User: What are the target and the starting design, and how do they sit together?

Advisor: The target is a BRO1 domain-containing protein from Heterotrichida, possibly just one domain of it. All structures and outcomes here are computed, and none comes from an experiment.

Target sequence: MDETMNLTDCMRSFEESWFEEFKQEATKGSIEAQITYSQMLLKGIGAGRPNVNLGLQYLRNASRRSAEACLRLGKMYLKGKYVPANITQAYFYLRLATLYRCKCGKFAEEYHAKRVSNVHLCYPTEATELLKLLPNDPQLEQKFKEEFAVWKGN

Starting minibinder sequence: SSLSSSELESLLSDDDDEEDEDDDDYDVEEGKEILKRLFRRNGLDDQFEQAMSIVDALSSTDDPDTQEEIETAFKEEVERTRLAFGRRDFFRR

The predicted pose of the binder on its target:
């Protein structure tokens, strides 16, 4: 069978190969790979079509150890992207992100000055700023504390 | 508290990947930008740029024999890169 590849086919082949690599590393437990794989699943890169449920599953799992994952989920619930908009869930994940320690160092600070959008080393600070878009409602914080107690126990 | 409303909205839309996530209307340049960001976050910039230089060579030639050679090189590069990275710990970061 003679197969001639155009640019689109080359790009899709590239995506499929790296989808498998990130899937394997995410399955092994790498947080960075779980976030990357989740983005490929949500966008349908390398998978033929989006797999939103599986993408969210990996991103929620990563949120247990990653401020970035928490921030991404918080933004999704604020915008209603991939999930119905939900201010309570947005508040939950943004607040959860603020509990992580900022890992900025000398090189991270320089990197932030030149950063691309998908590398945020100061994610807890960004979540703190995004919380300003939400109502100043004590019930949101009360709900966070109740859900966090349950979430933490899992 | 010093961020303006415009700056807060910019934070909310930082990747701005909302426009075109539809596989039916695949845009090669949009795909490259998305993948570039994903590879950069994983420290794979060099691997991405090398693969893309091979892909870009396809768009710069009209000679069918040259195109076939470039396609073969691309397939080999993708497979070689995939196999090599399956044995590395690139995802610790």
């Amino acid at each position: 069978m003679d197969e001639t590849m155009n640019l689109t086919d080359c790009m899709r082949s590239f995506e499929e190969s790296w989808f498998e690599e990130f899937k394997q590393e995410a399955t092994k437990g790498s947080i960075e790979a779980q976030i990357t794989y989740s983005q490929m699943l949500l966008k349908g890169i390398g998978a033929g079509r989006p797999n939103v449920n599986l993408g969210l599953q990996y991103l929620r799992n990563a949120s247990r150890r990653s401020a970035e994952a928490c921030l991404r989920l918080g933004k999704m619930y604020l915008k209603g992207k991939y999930v119905p908009a939900n201010i309570t869930q947005a508040y939950f994940y943004l607040r959860l992100a603020t509990l992580y320690r900022c890992k900025c160092g000398k090189f991270a600070e320089e990197y932030h000055a030149k950063r691309v959008s998908n590398v945020h080393l100061c994610y807890p600070t960004e979540a703190t700023e995004l919380l300003k878009l939400l109502p100043n409602d004590p019930q949101l914080e009360q709900k966070f504390k109740e859900e966090f107690a349950v979430w933490k126990g899992n | 508290s010093s961020l303006s409303s415009s700056e807060l909205e910019s934070l909310l839309s930082d990747d701005d990947d909302e426009e075109d996530e539809d596989d039916d209307d695949y845009d090669v340049e949009e795909g490259k930008e998305i993948l570039k960001r994903l590879f950069r976050r994983n420290g794979l910039d060099d691997q991405f740029e090398q693969a893309m230089s091979i892909v870009d060579a396809l768009s710069s030639t009209d000679d069918p024999d040259t195109q076939e050679e470039i396609e073969t090189a691309f397939k080999e590069e993708v497979e070689r890169t995939r196999l090599a990275f399956g044995r590395r710990d690139f995802f610790r970061r």

Binder helices 2, 3 and 4 gather around the target's first helix. Binder L35, F39, F48, M52, F74 and V78 surround target F14, while F39 and F85 meet target W18. Binder R41 and R82 form salt bridges with target glutamates. Separately, binder L3, L8, L11 and L12 lie across a patch that includes target K75, L78, E129 and L133.

User: What happens with F85Y, in binder helix 4?

Advisor: This candidate ranks far higher than the start and becomes the parent, the design that the next replacements build on. Binder F85 meets only target W18, whereas tyrosine also reaches E21, F22 and E25. A ring with a polar tip plausibly suits this mixed aromatic and acidic surface. Binder D16 and D17 also gain salt bridges to target R72 and K79, so the benefit may not be local.

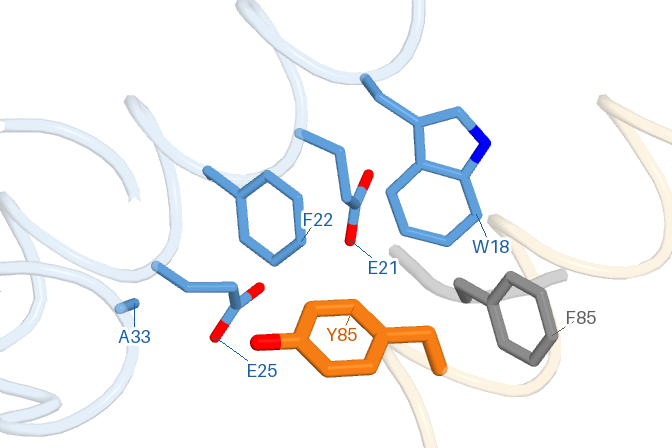
F85Y beside target W18, E21, F22 and E25, with the old side chain gray, the new one orange and target residues blue. These views use one predicted model apiece and draw its polar contacts as dashes; the text follows the consensus of the predictions, so the two can differ.

User: How does L35Y/K75L fare?

Advisor: It ranks far lower, so the parent stays. In binder helix 2, Y35 keeps leucine's contacts with target F14 and E15, adds M40 and I45, and hydrogen bonds to the E15 backbone. Binder position 75, in helix 4, has no lasting contact as lysine or leucine. Binder L38 loses target Q39, which might reflect crowding by the ring, but neither replacement is isolated.

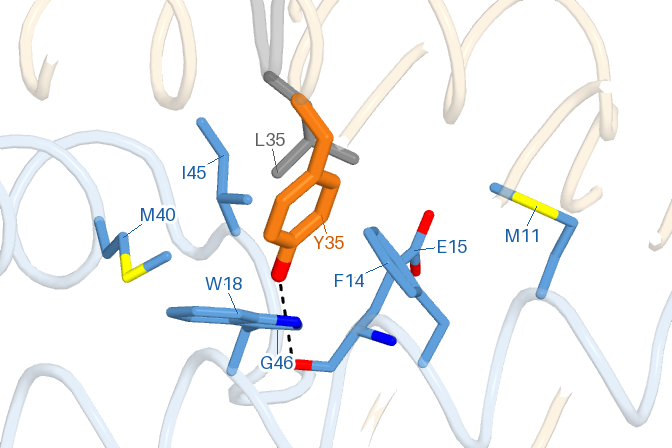
L35Y among target F14, E15, M40 and I45.

User: And D20F/L35Y?

Advisor: The pair is predicted to impair binding and is dropped. Binder Y35 makes the same added contacts, while loop residue D20 gives up its hydrogen bond to target Y82 and phenylalanine finds no partner. Since both candidates with Y35 fall, I suspect this site prefers leucine, though each carries another replacement.

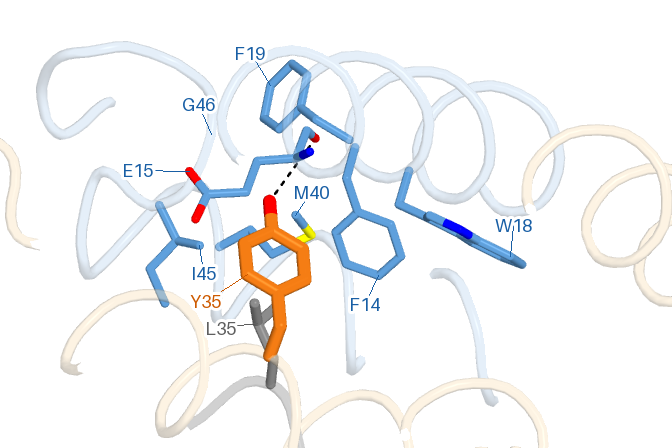
L35Y with target F14, E15, W18, M40 and I45.

User: What about L8I/V55A?

Advisor: The ranking hardly moves, and the parent is kept. In binder helix 1, I8 retains target E129 and L133 and adds L130 and K132. In helix 3, alanine only grazes target L7 and C10, which valine rests against. Both changes may be tolerated, or a gain may offset a loss.

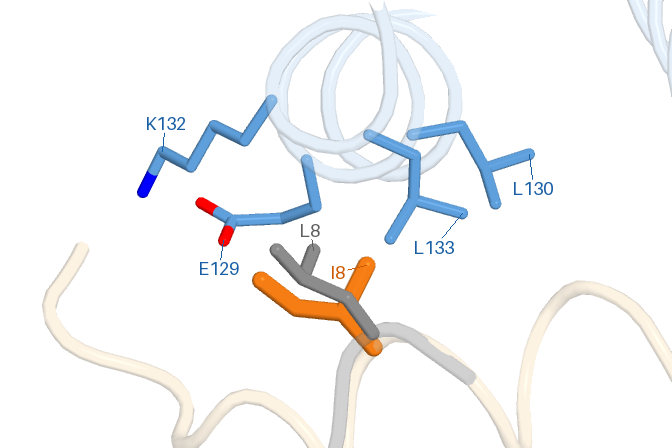
L8I next to target E129, L130, K132 and L133.

User: What does G31N/K75F do?

Advisor: It is expected to enhance affinity and becomes the parent. In binder helix 2, G31 scarcely reaches target E15, but asparagine's amide hydrogen bonds to it. Binder F75 settles against target C10 and S13, where lysine had no stable partner, plausibly extending the hydrophobic cover over that helix. Either or both could be responsible.

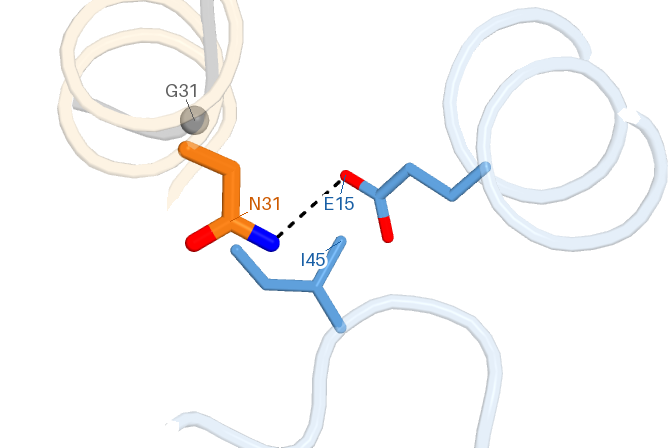
G31N near target E15 and I45.

User: What comes of D89K?

Advisor: Predicted binding is essentially unchanged, and it is not adopted. Binder D89, in helix 4, lies against the like-charged target E25. Lysine removes that repulsion but forms no lasting contact there, suggesting that this charge matters little.

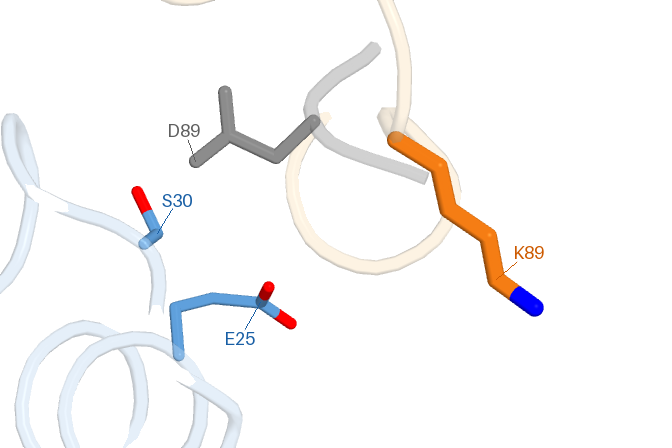
D89K near target E25 and S30.

User: How about L3H/L44W?

Advisor: This candidate ranks much lower and is discarded. Near the binder's N-terminus, histidine loses leucine's contact with target E129. In helix 3, W44 meets target W18 just as leucine does. The pose shifts, and binder L11 loses target E126 and its backbone hydrogen bond to target K75. A loosened N-terminal segment or the bulk of tryptophan could be the cause.

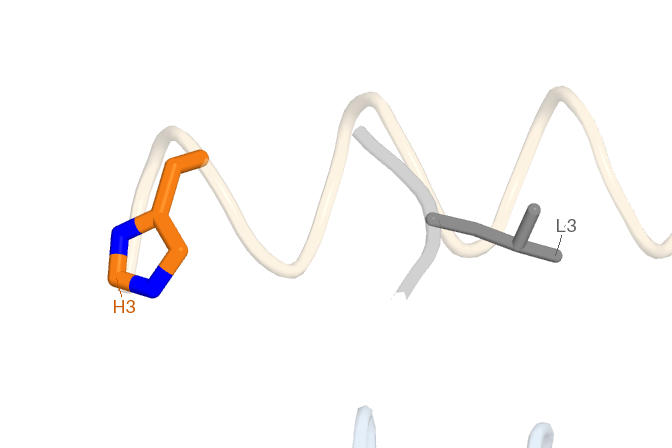
L3H, with the old binder laid onto the new pose and no target residue close enough to draw.

User: What if Y85F restores the original ring?

Advisor: It ranks about level with the parent, which keeps Y85. Binder F85 loses target E25 but holds W18, E21 and F22. The hydroxyl therefore looks dispensable in this background, and the local contacts do not fully explain the large earlier gain from F85Y.

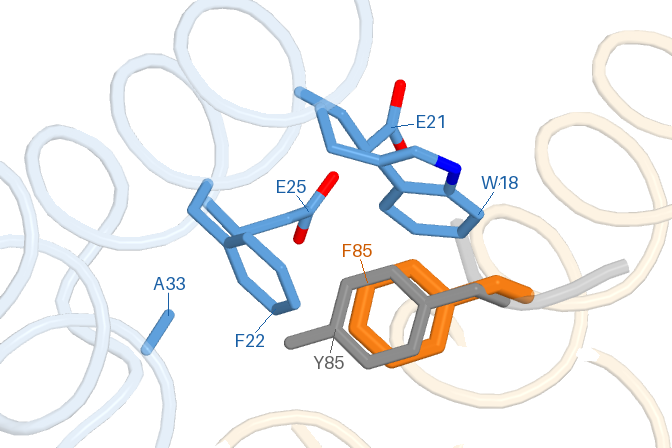
Y85F beside target W18, E21, F22 and E25.

User: And V55I?

Advisor: No real change in affinity is expected, so valine stays. Both side chains touch target L7 and C10 from binder helix 3. Together with the alanine candidate, this suggests some latitude in size here.

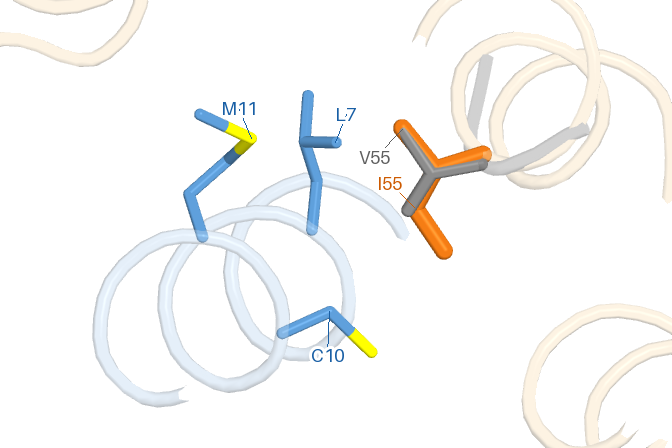
V55I facing target L7, C10 and M11.

User: What is the effect of D24Q?

Advisor: The candidate ranks alongside the parent and is left aside. This residue in the binder's acidic loop has no persistent target contact in either form, which probably makes its charge unimportant.

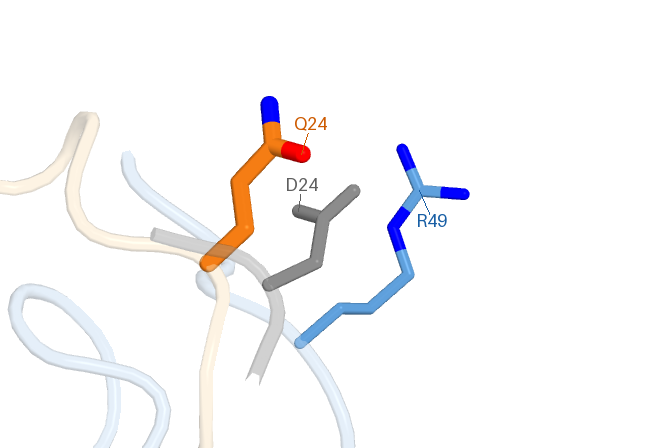
D24Q with target R49.

User: How does K32L do?

Advisor: It is predicted to impair binding, and lysine is retained. Either residue lies against target M11 from binder helix 2, while neighbouring binder V28 trades target L7 for M11. These contacts offer no clear explanation. Lysine may simply suit the spot, with a hydrocarbon stem for methionine and a charged tip for water.

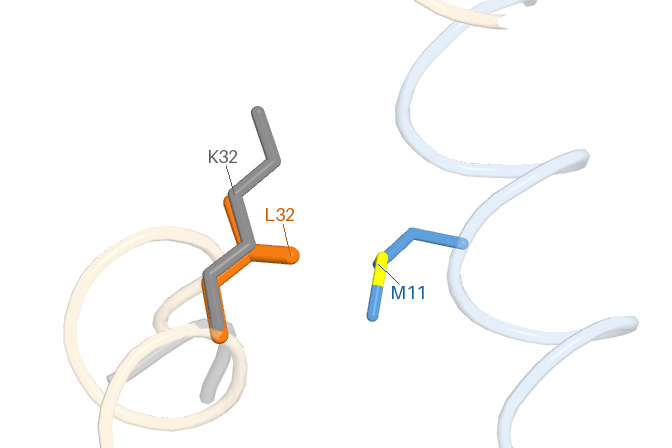
K32L beside target M11.

User: What about D62H/V78L?

Advisor: Reduced affinity is expected, so the parent stands. Binder D62, in a loop, only brushes target E3, and histidine has no steady partner. In helix 4, L78 extends beyond valine's contact with target F14 to S17 and W18, while binder E71 loses target C10. The larger side chain may crowd the core, although D62H could also contribute.

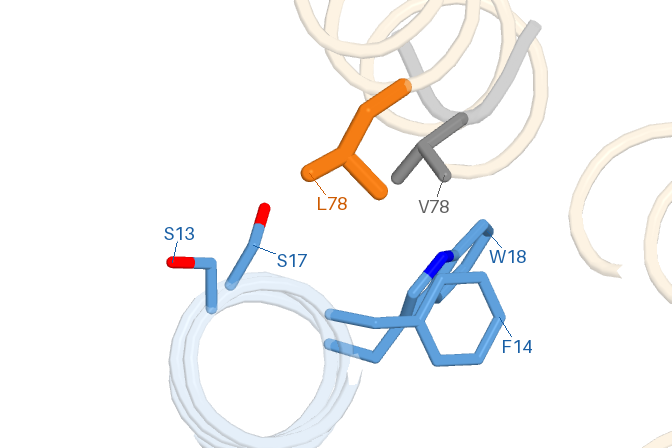
V78L among target S13, F14, S17 and W18.

User: And N31G/R82K?

Advisor: The ranking is about the same, and neither is carried forward. Glycine gives up binder N31's hydrogen bond to target E15. In helix 4, K82 loses arginine's salt bridge to target E21, but still hydrogen bonds to S17 and adds a bond to its backbone. Unless these effects cancel, N31 is dispensable, hinting that F75 supplied more of their joint gain.

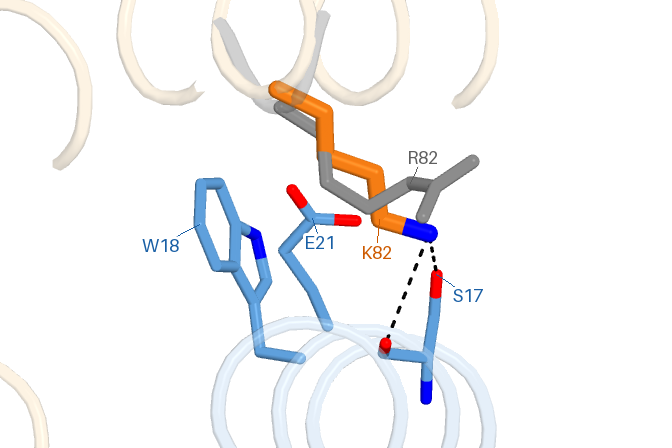
R82K next to target S17, W18 and E21.

User: What does L38I give?

Advisor: Binding is predicted to stay much as it is, and the parent is unchanged. In binder helix 2, leucine contacts target T36 and Q39, while isoleucine keeps only Q39. Moving the side chain's branch appears to cost little.

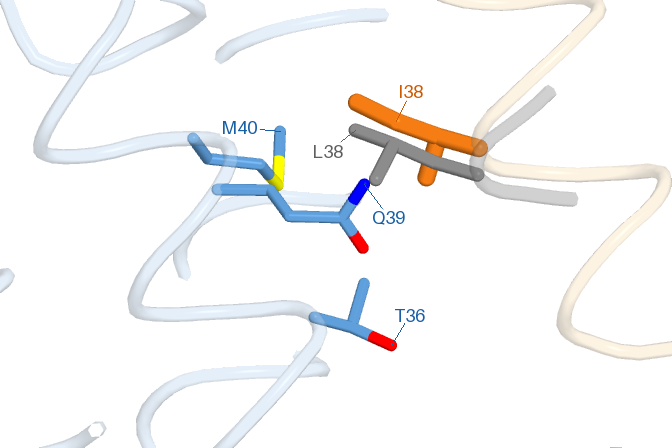
L38I near target T36, Q39 and M40.

User: How does E19D compare?

Advisor: It ranks neither higher nor lower to any real degree and is not kept. Both acids only skim target K81 from the binder loop, so shortening the side chain has little to disturb.

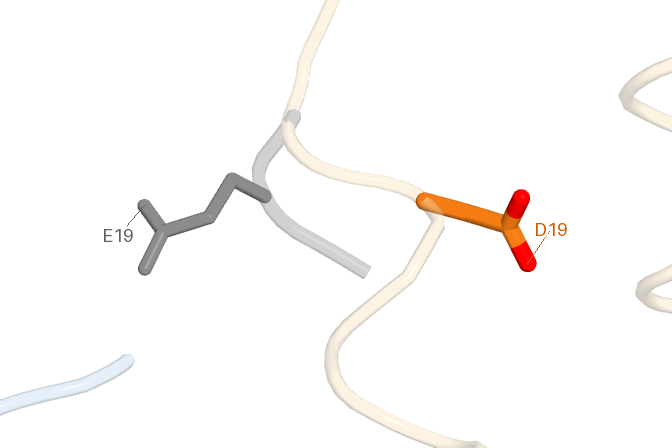
E19D, with the old binder laid onto the new pose and no target residue near enough to show.

User: What happens with E71G?

Advisor: Expected affinity holds roughly steady, and the parent keeps glutamate. Binder E71, in helix 4, lies against target C10, whereas glycine makes only a faint contact with M5. That side chain seems to add little, perhaps because binder F75 also covers target C10.

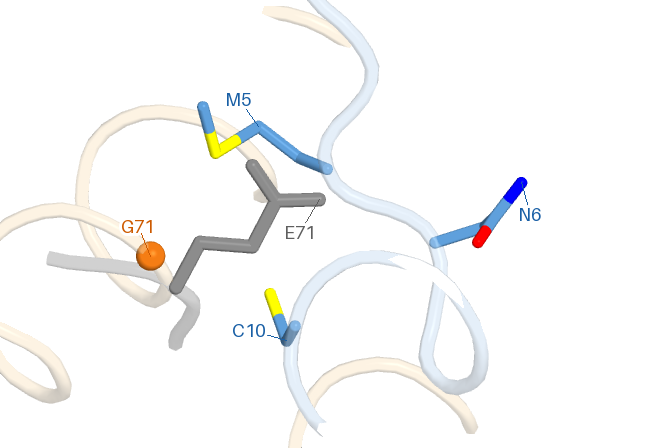
E71G with target M5, N6 and C10.

User: And N31P/G86D?

Advisor: This pair is predicted to impair binding severely and is rejected. Binder P31 loses the hydrogen bond to target E15, and proline may distort helix 2. In helix 4, G86 leaves room beside target E21 and E25, where aspartate introduces a like charge. The pose shifts, and binder L3 and L8 lose target E129. Since G31 is tolerated, backbone strain or repulsion seems likelier than the missing bond.

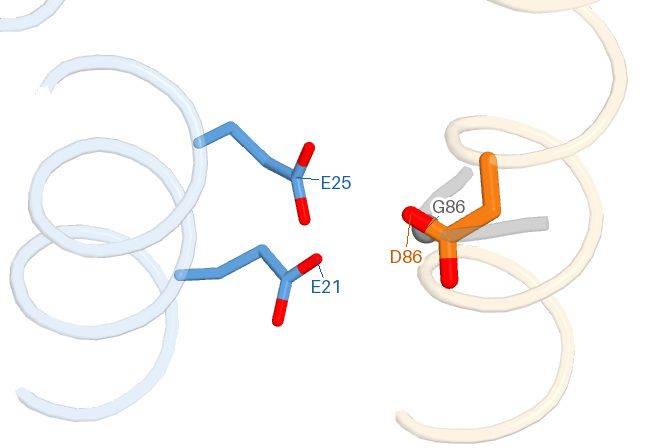
G86D facing target E21 and E25.

User: What about L38I/N42Y?

Advisor: It ranks higher and becomes the parent. In binder helix 2, Y42 preserves asparagine's contact with target F22 and hydrogen bond to T36, while also lying against E32 and T36 and bonding to the E32 backbone. Binder I38 now reaches target F22 as well as T36 and Q39. Binder R41 loses its salt bridge to target E32 but hydrogen bonds to Q39. Because L38I alone changes little, the gain probably comes from tyrosine's added surface and hydroxyl, perhaps helped by isoleucine.

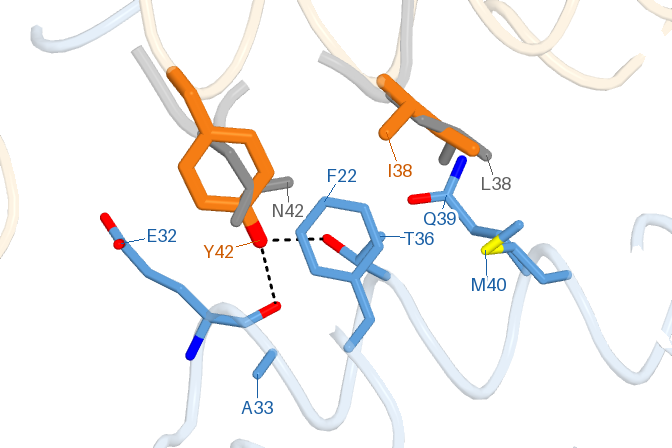
N42Y and L38I among target F22, E32, T36 and Q39.

User: Which design comes out best overall?

Advisor: That last candidate does. It carries G31N/L38I/N42Y/K75F/F85Y and ranks far higher than the start, with a confidently predicted interface.

Final sequence: SSLSSSELESLLSDDDDEEDEDDDDYDVEENKEILKRIFRRYGLDDQFEQAMSIVDALSSTDDPDTQEEIETAFFEEVERTRLAYGRRDFFRR

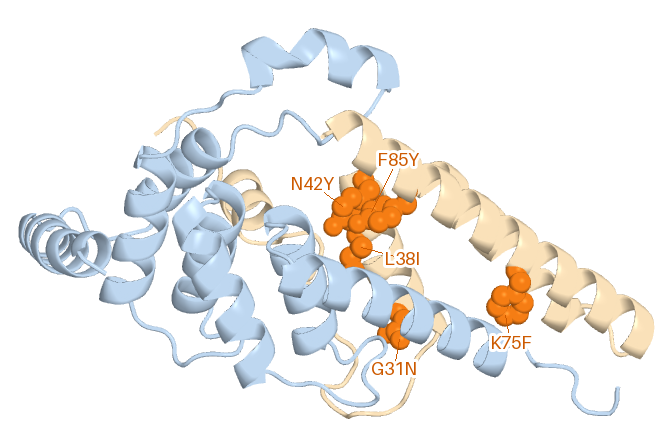
The whole final complex, with the target pale blue, the binder pale orange and side chains that differ from the start as orange spheres.

User: So what does this target want from a binder?

Advisor: The predictions favor hydrophobic cover over target C10, M11, F14 and W18, supplied by binder L35, F39, F48, M52, F74 and V78, and extended by F75. Around target F22 they favor aromatic rings: tyrosine at binder 42, where it can hydrogen bond to target E32 and T36, and tyrosine or, in the later background, phenylalanine at binder 85. Leucine or isoleucine serves at binder 38.

At the polar rim, the favored design keeps binder K32 beside target M11, R41 near target E68, and a basic residue at 82 near target S17 and E21. Its N-terminal leucines hold the second patch, around target L78, E129 and L133. Binder positions 19, 24, 55, 71 and 89 tolerate the replacements tried.

The predictions argue against leucine at binder 32. Less certainly, because these replacements come in pairs, they disfavor larger side chains at binder 35, 44 and 78, histidine at 3, proline at 31, and an acid at 86 facing target E21 and E25. Added contacts alone do not reliably improve predicted binding.